Client: Which surface of the target does this nanobody cover? The target is a bacterial DUF433 domain-containing protein.

Target sequence: MDFSKIITLEPGKRSGKPCIRGIRITVYDVLSYLASGMTTEEILEDFPDLKKEDVLACLSYVAQAGQQEIN

Starting nanobody: QVQLVESGGALVQPGGSLRLSCAASGFTINGAVMRWYRQAPGKEREWVAGIVSAIGLTSYEDSVEGRFTISRDDARNTVYLQMNSLKPEDTAVYYCAALSLSAGGTIEDYWGQGTQVTVSS

The predicted pose of the binder on its target:
């Protein structure tokens, strides 16, 4: 799945942090919701601007950032 | 063959401390959202703490903040929960959980067997 259209770096928004589809919610924000025990369904309900694929993109971002080599 | 194995649960007096461990195999903890949950008798499982190692993020449930610390050891692929100032209401089975994205694009939620923590005089 190509997440490059979902995760964007926007100069001047949220200090250049990776944003989701140009909206003001960052990848970091979504990851903090997940780390705080929210389910995907709860996140989507609480933040209607988010889509399920946005949550998947955030998890893919973590997987890539945490695994520099797949061995 | 993802596996999470919790250890370190014990009987301890109020005010005491314990350190729980969650050893992971079949994936690296840096690539996942790692969380601790607990379940007291007759209650639903509840979230306690979470860590996203890749971005240095930690989060805590309000009643444990300042008393519990989640951390990791990447070399051992292990997550820890340091529990200080334990209270009787902390009595529960503590579960380690991992949330990650599968190759097929689904969210995978892996759970350990749990380790019993009992806080009693």
């Amino acid at each position: 799945m190509d997440f490059s259209k979902i995760i964007t770096l926007e100069p001047g928004k949220r200090s250049g942090k990776p944003c989701i589809r140009g909206i003001r919610i960052t990848v970091y924000d979504v990851l903090s919701y997940l780390a705080s025990g929210m389910t995907t369904e709860e996140i989507l309900e609480d933040f209607p601007d988010l889509k399920k694929e946005d949550v998947l993109a955030c998890l893919s971002y973590v997987a890539q950032a945490g695994q520099q080599e797949i061995n | 063959q993802v596996q999470l194995v919790e250890s370190g649960g014990a009987l301890v007096q109020p005010g005491g401390s314990l350190r729980l461990s969650c050893a992971a195999s079949g994936f690296t903890i840096n690539g996942a959202v790692m969380r601790w949950y607990r379940q007291a008798p007759g209650k639903e499982r509840e979230w306690v703490a979470g860590i996203v190692s890749a971005i240095g993020l930690t989060s805590y449930e309000d009643s444990v903040e300042g008393r519990f610390t989640i951390s990791r050891d990447d070399a051992r692929n292990t997550v820890y929960l340091q529990m200080n100032s334990l209270k009787p209401e902390d009595t529960a089975v503590y579960y380690c959980a991992a949330l990650s994205l599968s190759a097929g694009g689904t969210i995978e939620d892996y759970w350990g067997q749990g380790t019993q923590v009992t806080v009693s005089s």

Consultant: It covers a mostly helical, largely hydrophobic face, centred on target residues Tyr28 to Gly37 and Leu56 to Gly66. All three CDR loops take part, along with the binder's framework Trp47. The structures and binding effects are computed, not measured, and may be mistaken. Numbering runs sequentially along each chain, with no antibody scheme, and residues are the binder's unless I assign them to the target.

Client: Call the best design so far the reference. In the first trial, is binding diminished by Ala54Val, Ser100Ile and Gly105Leu?

Consultant: No, it is predicted to be enhanced, and this becomes the reference. In CDR2, Val54 keeps alanine's contact with target Ala65 and adds target Val62. In CDR3, Gly105 only grazes target Leu56, whereas Leu105 rests against target Met1 and Phe3. Position 100 makes no lasting contact either way. Added hydrophobic packing probably helps, though no swap can be credited alone.

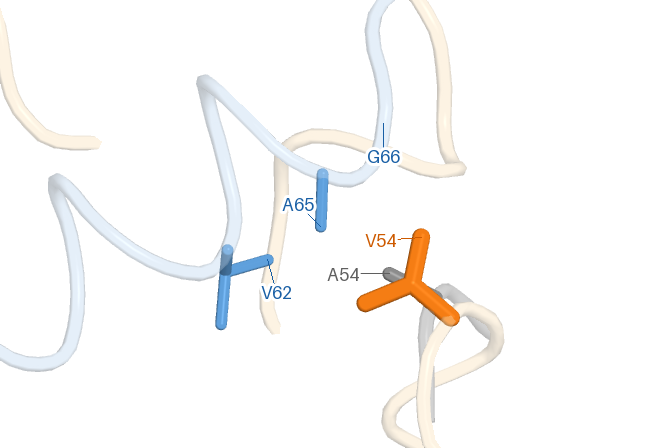
Ala54Val beside target Val62, Ala65 and Gly66, with the old side chain gray, the new one orange and target residues blue. These views use one predicted model apiece and draw its polar contacts as dashes; the text follows the consensus of the predictions, so the two can differ.

Client: Does binding get worse or better with Val54Leu and Ile55Thr?

Consultant: Worse, the prediction says. Leu54 has the same partners as valine, but Thr55 keeps only target Tyr28 and loses target Leu31. Asn30 and Val52 also lose contacts. A small polar threonine may suit this nonpolar patch poorly.

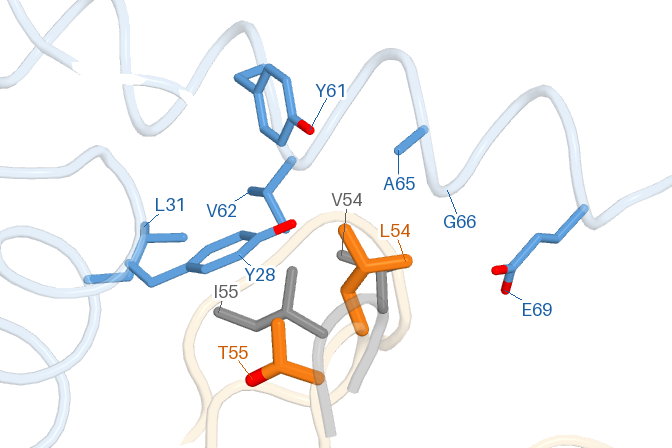
Val54Leu and Ile55Thr near target Tyr28, Leu31, Val62 and Ala65.

Client: Is Gly31Ile with Val54Ala predicted to improve on the reference?

Consultant: No, it is roughly equal, so the reference stays. In CDR1, Ile31 settles against target Ala63, which glycine only brushes, while Ala54 gives up target Val62. A gain and a loss may be cancelling.

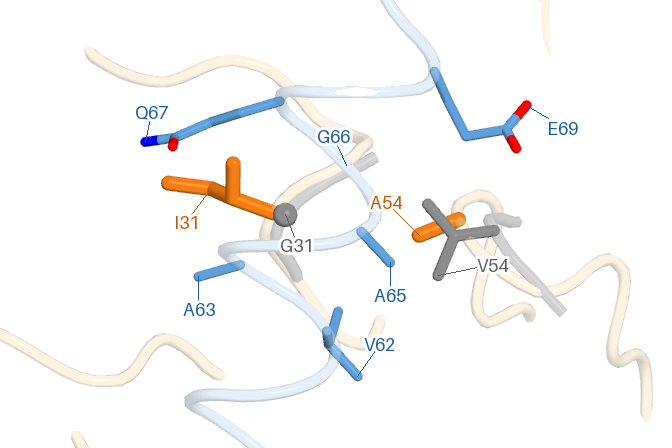
Gly31Ile and Val54Ala near target Val62, Ala63 and Ala65.

Client: If Asn30Ile, Val33Phe and Val54Gln were the only differences, would binding remain the same?

Consultant: No, it would be expected to fall sharply. The variant has no reliable placement on the target, so its contacts cannot explain why. In the reference, Val33 lies against target Leu34 and Ala35, where a phenyl ring might not fit.

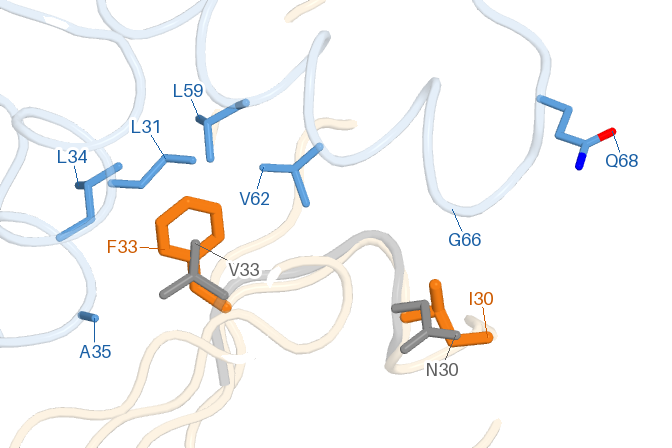
Val33Phe and Asn30Ile with target Leu34, Ala35 and Gly66.

Client: Is binding diminished by Gly31Asp with Val54Ala?

Consultant: Yes, predicted binding is diminished. Asp31 reaches target Ala63, while Ala54 only skims the helix that valine sits on. The earlier Gly31Ile trial also carries Ala54 and holds level, so isoleucine outdoes aspartate here, plausibly because a charge is costly to bury against alanine.

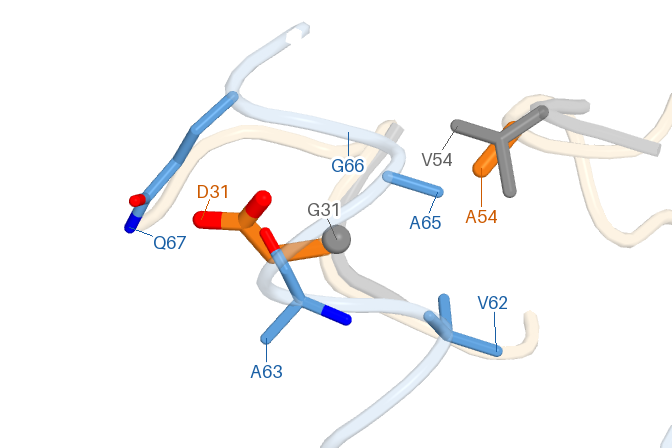
Gly31Asp and Val54Ala near target Val62, Ala63 and Ala65.

Client: Is it worse or better with Gly31Arg, Gly50Ser, Leu57Ala and Leu105Gly?

Consultant: Much worse, by prediction. No trustworthy pose emerges, leaving the cause open. The swaps remove the leucines that meet target Ser32, Met1 and Phe3, and enlarge two glycines lying close to the target.

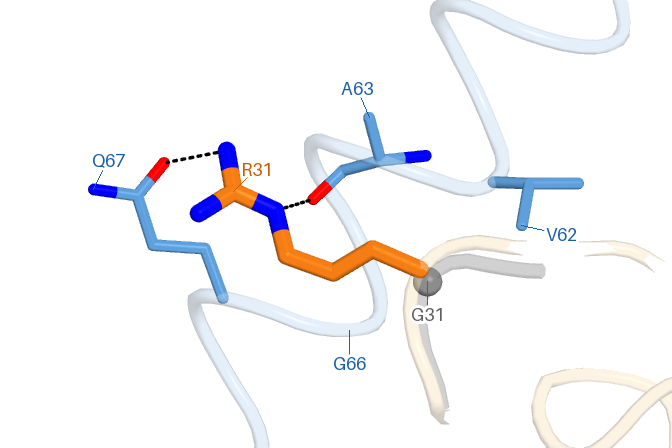
Gly31Arg with target Val62, Ala63, Gly66 and Gln67.

Client: Are Asn30Leu, Ala32Leu, Leu57Thr and Leu105Lys a predicted improvement?

Consultant: No, a large step backward. Lys105 loses target Phe3 and scarcely reaches target Met1, and Thr57 loosens from target Ser32. Leu30 keeps target Gly66, Leu32 finds no steady partner, and Val52, Val54 and Ile55 each shed a contact. Replacing interface leucines with polar residues may cost more than new contacts at Val33 and Ser59 return.

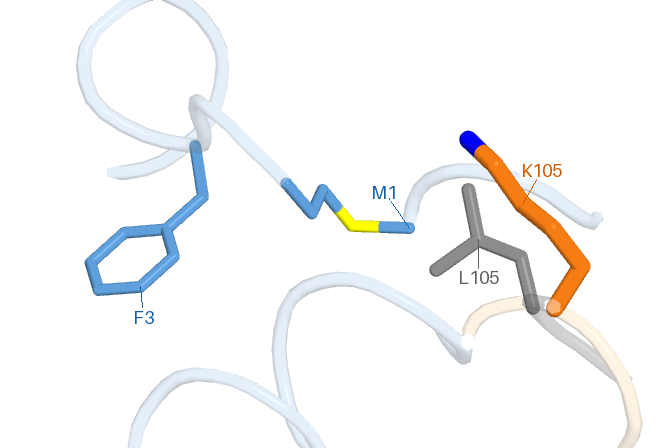
Leu105Lys beside target Met1 and Phe3.

Client: Would binding stay the same with only Ala32Val, Val33Trp and Arg35Gln?

Consultant: No, computed binding drops steeply. Val33 and Arg35 both meet target Ala35 in the reference, but the variant cannot be placed with confidence. Crowding by another large ring at position 33 is a reasonable guess.

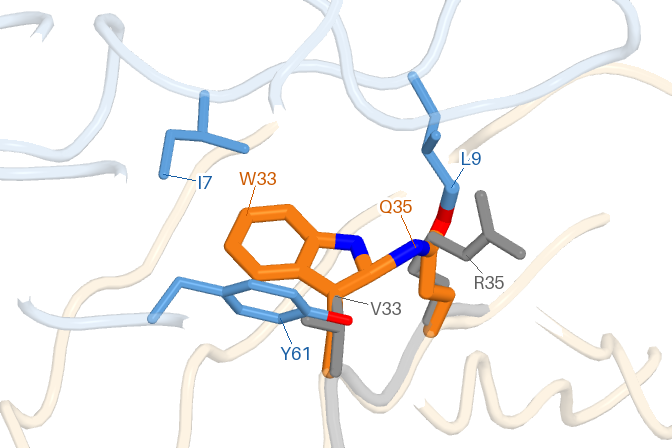
Val33Trp and Arg35Gln, with the old binder laid onto the new pose, near target Ile7, Leu9 and Tyr61.

Client: Do Gly31Tyr and Ile107Thr diminish binding?

Consultant: Yes, greatly, in the model. Ile107 lies against target Leu56 and Leu59, and threonine hardly reaches them. Tyr31 gains target Ala63 and Arg35 gains a hydrogen bond to the backbone of target Leu34, but Asn30, Val33 and Val52 lose contacts. Weaker hydrophobic cover and displacement by the tyrosine could both contribute.

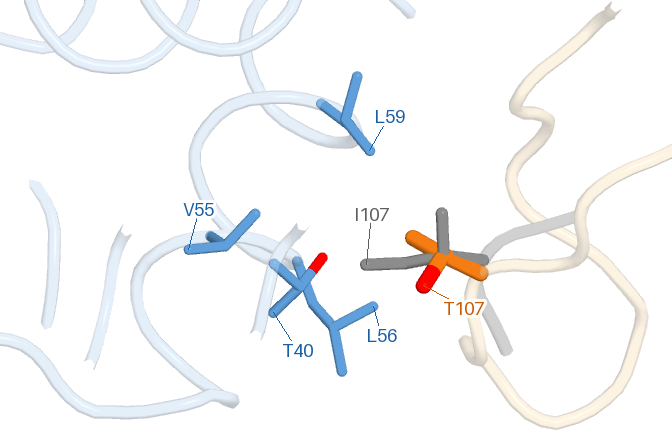
Ile107Thr among target Thr40, Val55, Leu56 and Leu59.

Client: Does binding get worse or better with Arg35Leu, Val54Leu and Ile55Met?

Consultant: Most likely worse, going by the prediction. Leu35 keeps target Ala35, and Met55 keeps target Tyr28 and Leu31, but Leu54 loses target Val62. Both trials with Leu54 fare worse, hinting that compact valine fits better, though neither isolates it.

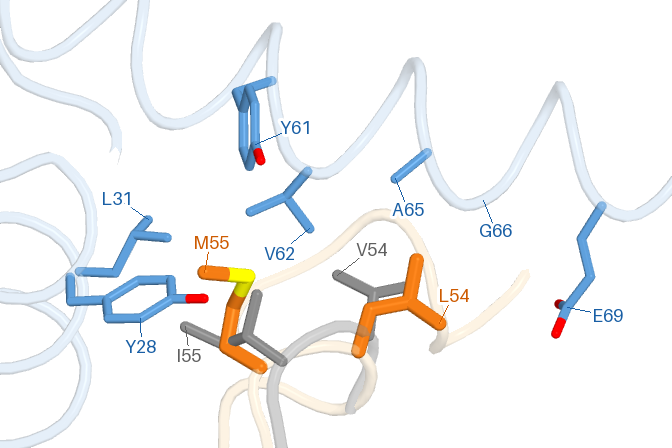
Val54Leu and Ile55Met near target Tyr28, Leu31, Val62 and Ala65.

Client: Are Val33Ile, Val54Gly and Ile107Pro predicted to beat the reference?

Consultant: No, they are a step backward. Ile33 adds target Leu59 and Pro107 retains target Leu56 and Leu59. However, Gly54 leaves target Val62 and only grazes target Ala65, while Ile55 slips off target Leu31. Thinner CDR2 packing is a plausible cause.

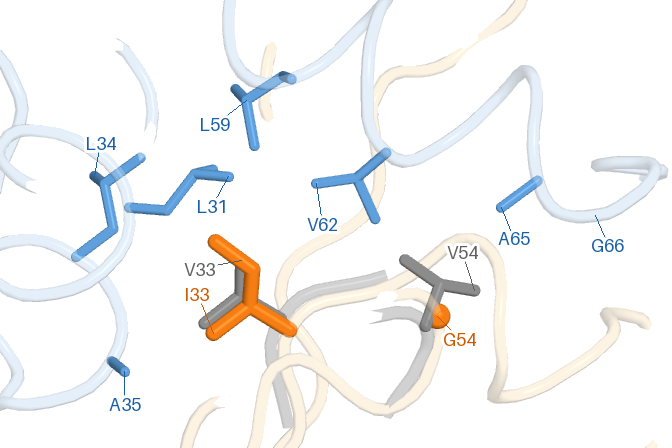
Val33Ile and Val54Gly near target Leu34, Ala35, Leu59, Val62 and Ala65.

Client: If Asn30Leu, Gly31Ile, Val33Phe and Arg35Trp were the only differences, would binding remain the same?

Consultant: No, a large decrease is predicted. These CDR1 positions face target Gly66, Leu34 and Ala35 in the reference, but the variant's placement is too uncertain to compare contacts. Every trial with an aromatic residue at position 33 ends this way, which suggests limited room, although other swaps always accompany it.

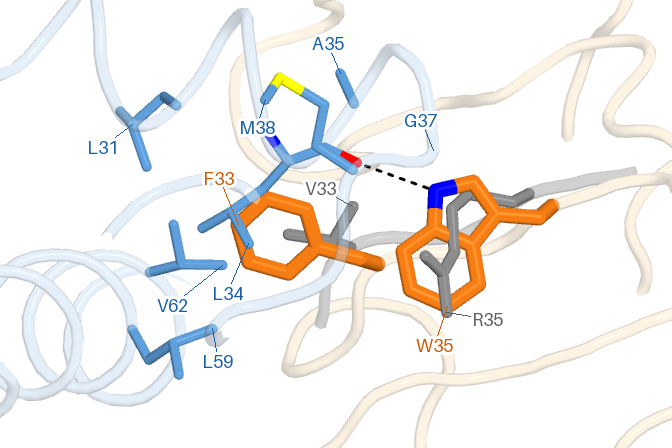
Val33Phe and Arg35Trp with target Leu34, Ala35, Gly37 and Met38.

Client: Is binding diminished by Thr28Ser, Asn30Leu, Gly31Ile and Thr106Arg?

Consultant: No, it is predicted to be enhanced, and all four swaps enter the reference. Ser28 reaches target Ile70, where threonine has no lasting contact. Leu30 stays on target Gly66, and Ile31 turns a glancing approach into packing against target Ala63 and Gly66. Position 106 has no stable partner before or after, and Val52 loses target Leu31. The small target residues probably leave room for aliphatic side chains, and here Ile31 comes with both Val33 and Val54 intact.

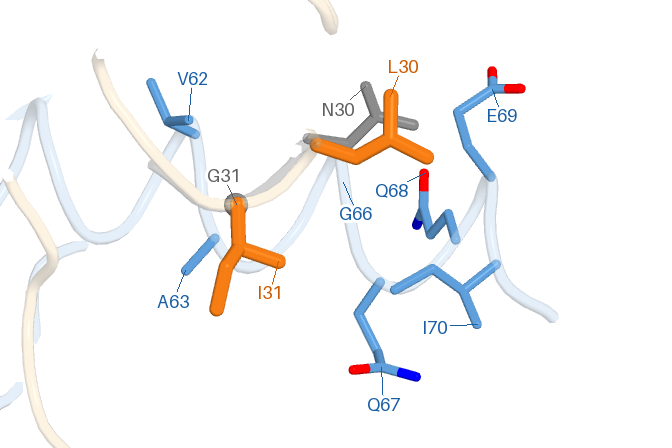
Gly31Ile and Asn30Leu near target Ala63, Gly66 and Ile70.

Client: Does binding get worse or better with Leu101Phe and Ile107Phe?

Consultant: Worse, according to the model. Both CDR3 positions keep their partners, while Phe101 adds target Phe3 and Leu56, and Phe107 adds target Thr40 and Val55. The contacts do not explain the decline. Rigid rings may fit less comfortably than branched chains, even while touching more of the target.

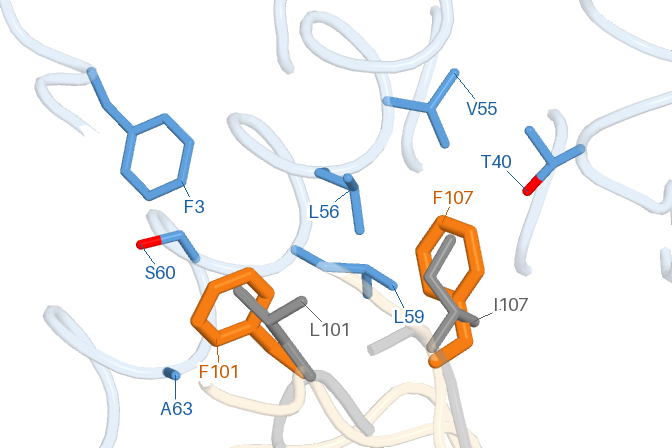
Leu101Phe and Ile107Phe among target Phe3, Thr40, Val55, Leu56, Leu59 and Ser60.

Client: Are Leu30Arg, Val33Ile, Val54Gly and Ile107Pro predicted to improve on the reference?

Consultant: No, they are a long step backward. Arg30 keeps target Gly66 and forms a salt bridge with target Glu69, Ile33 again adds target Leu59, and Pro107 keeps isoleucine's partners. But Gly54 lets go of target Val62, Ala65 and Gly66, and Ile55 loses target Leu31. The salt bridge apparently cannot offset the lost packing, or any strain from proline.

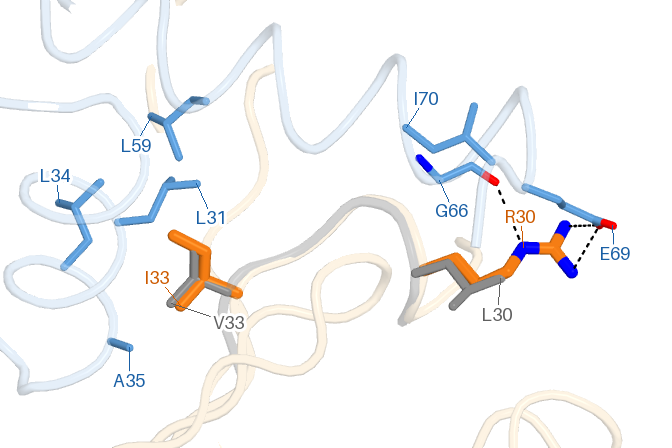
Val33Ile and Leu30Arg near target Leu34, Leu59, Gly66 and Glu69.

Client: Would binding stay the same with only Gly50Tyr, Leu101Asn, Leu105Val and Ile107Glu?

Consultant: No, it would be expected to decrease greatly. Without a dependable pose, I can only infer why. Asparagine and glutamate replace the nonpolar residues covering target Leu56 and Leu59, valine shortens the reach toward target Phe3, and tyrosine adds bulk where Gly50 lies close to target Ala35.

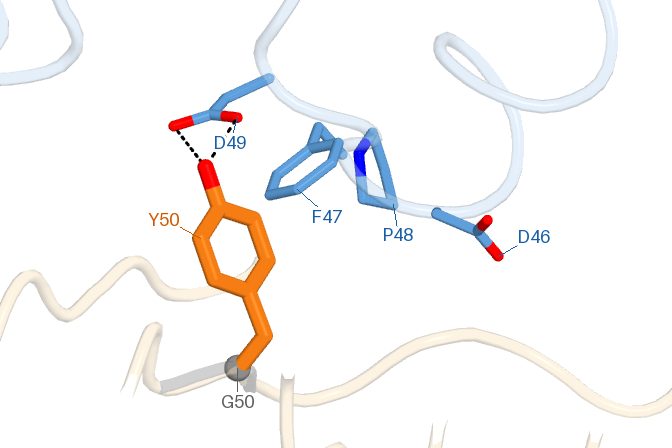
Gly50Tyr, with the old binder laid onto the new pose, near target Asp46, Phe47, Pro48 and Asp49.

Client: Do Ser53Pro and Asp109Glu diminish binding?

Consultant: No, computed binding is enhanced, and both swaps join the reference. Neither position holds a contact with the target, before or after. The difference appears at Arg35, which leaves target Ala35, lies against target Gly37 and hydrogen-bonds to the backbone of target Leu34 and Met38. The effect seems indirect: proline may stiffen CDR2, but its part cannot be separated from that of Glu109 in CDR3.

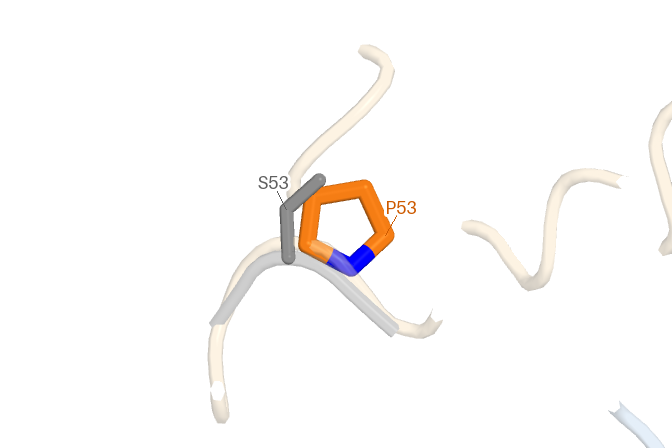
Ser53Pro, with no target residue close enough to be drawn.

Client: Is binding worse or better with Val33Ile, Gly56Asp and Ala103Pro?

Consultant: Most likely neither, by prediction, so the reference stays. Ile33 keeps target Leu34 and Ala35 and adds target Leu59, while positions 56 and 103 remain without steady partners. One extra carbon at position 33 seems tolerated, with no evident benefit.

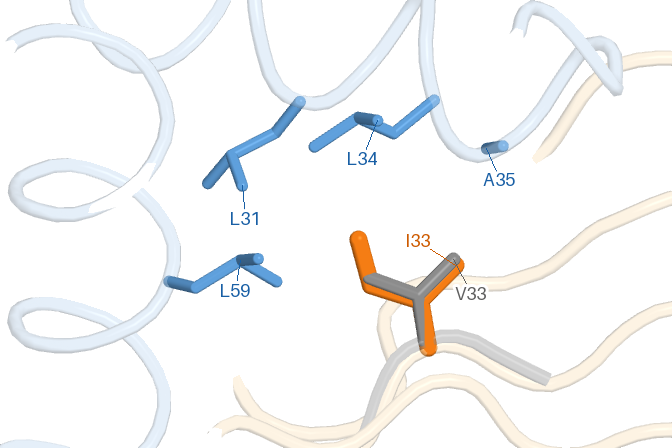
Val33Ile among target Leu31, Leu34, Ala35 and Leu59.

Client: Which design is best overall?

Consultant: The current reference, which is predicted to bind far better than the start. It carries Thr28Ser, Asn30Leu, Gly31Ile, Ser53Pro, Ala54Val, Ser100Ile, Gly105Leu, Thr106Arg and Asp109Glu, and its interface is modelled with confidence.

Final nanobody: QVQLVESGGALVQPGGSLRLSCAASGFSILIAVMRWYRQAPGKEREWVAGIVPVIGLTSYEDSVEGRFTISRDDARNTVYLQMNSLKPEDTAVYYCAALILSAGLRIEEYWGQGTQVTVSS

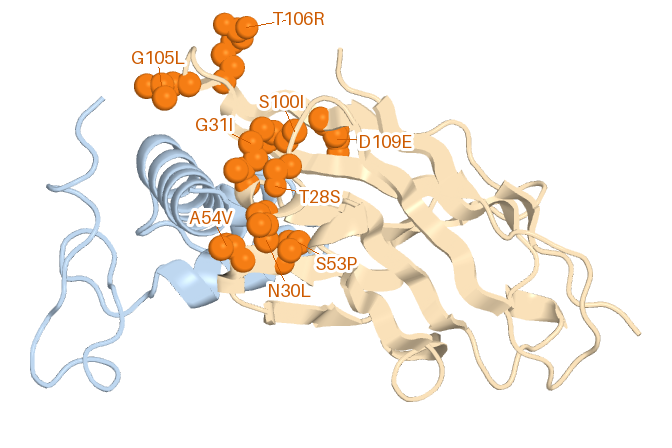
The whole final complex, with the target pale blue, the binder pale orange and side chains that differ from the start as orange spheres.

Client: So what does this target want from a binder?

Consultant: The predictions favor medium-sized aliphatic side chains spread across its helices. In CDR1, Leu30 and Ile31 cover target Gly66 and Ala63, while compact Val33 meets target Leu34 and Ala35. In CDR2, Val52 and Val54 hold target Val62, and Ile55 and Leu57 cover target Tyr28, Leu31 and Ser32. In CDR3, Leu99 meets target Leu34, Leu101 and Ile107 flank target Leu59, and Leu105 reaches target Met1 and Phe3. Arg35 and Trp47 supply hydrogen bonds to the target backbone.

The predictions disfavor aromatic rings at positions 33, 101 and 107, aspartate at 31, glycine or leucine at 54, and polar or charged replacements at 55, 57, 101, 105 and 107. Most of these lessons come from combined swaps, so they are tendencies, but together they favor a snug nonpolar fit over sheer bulk.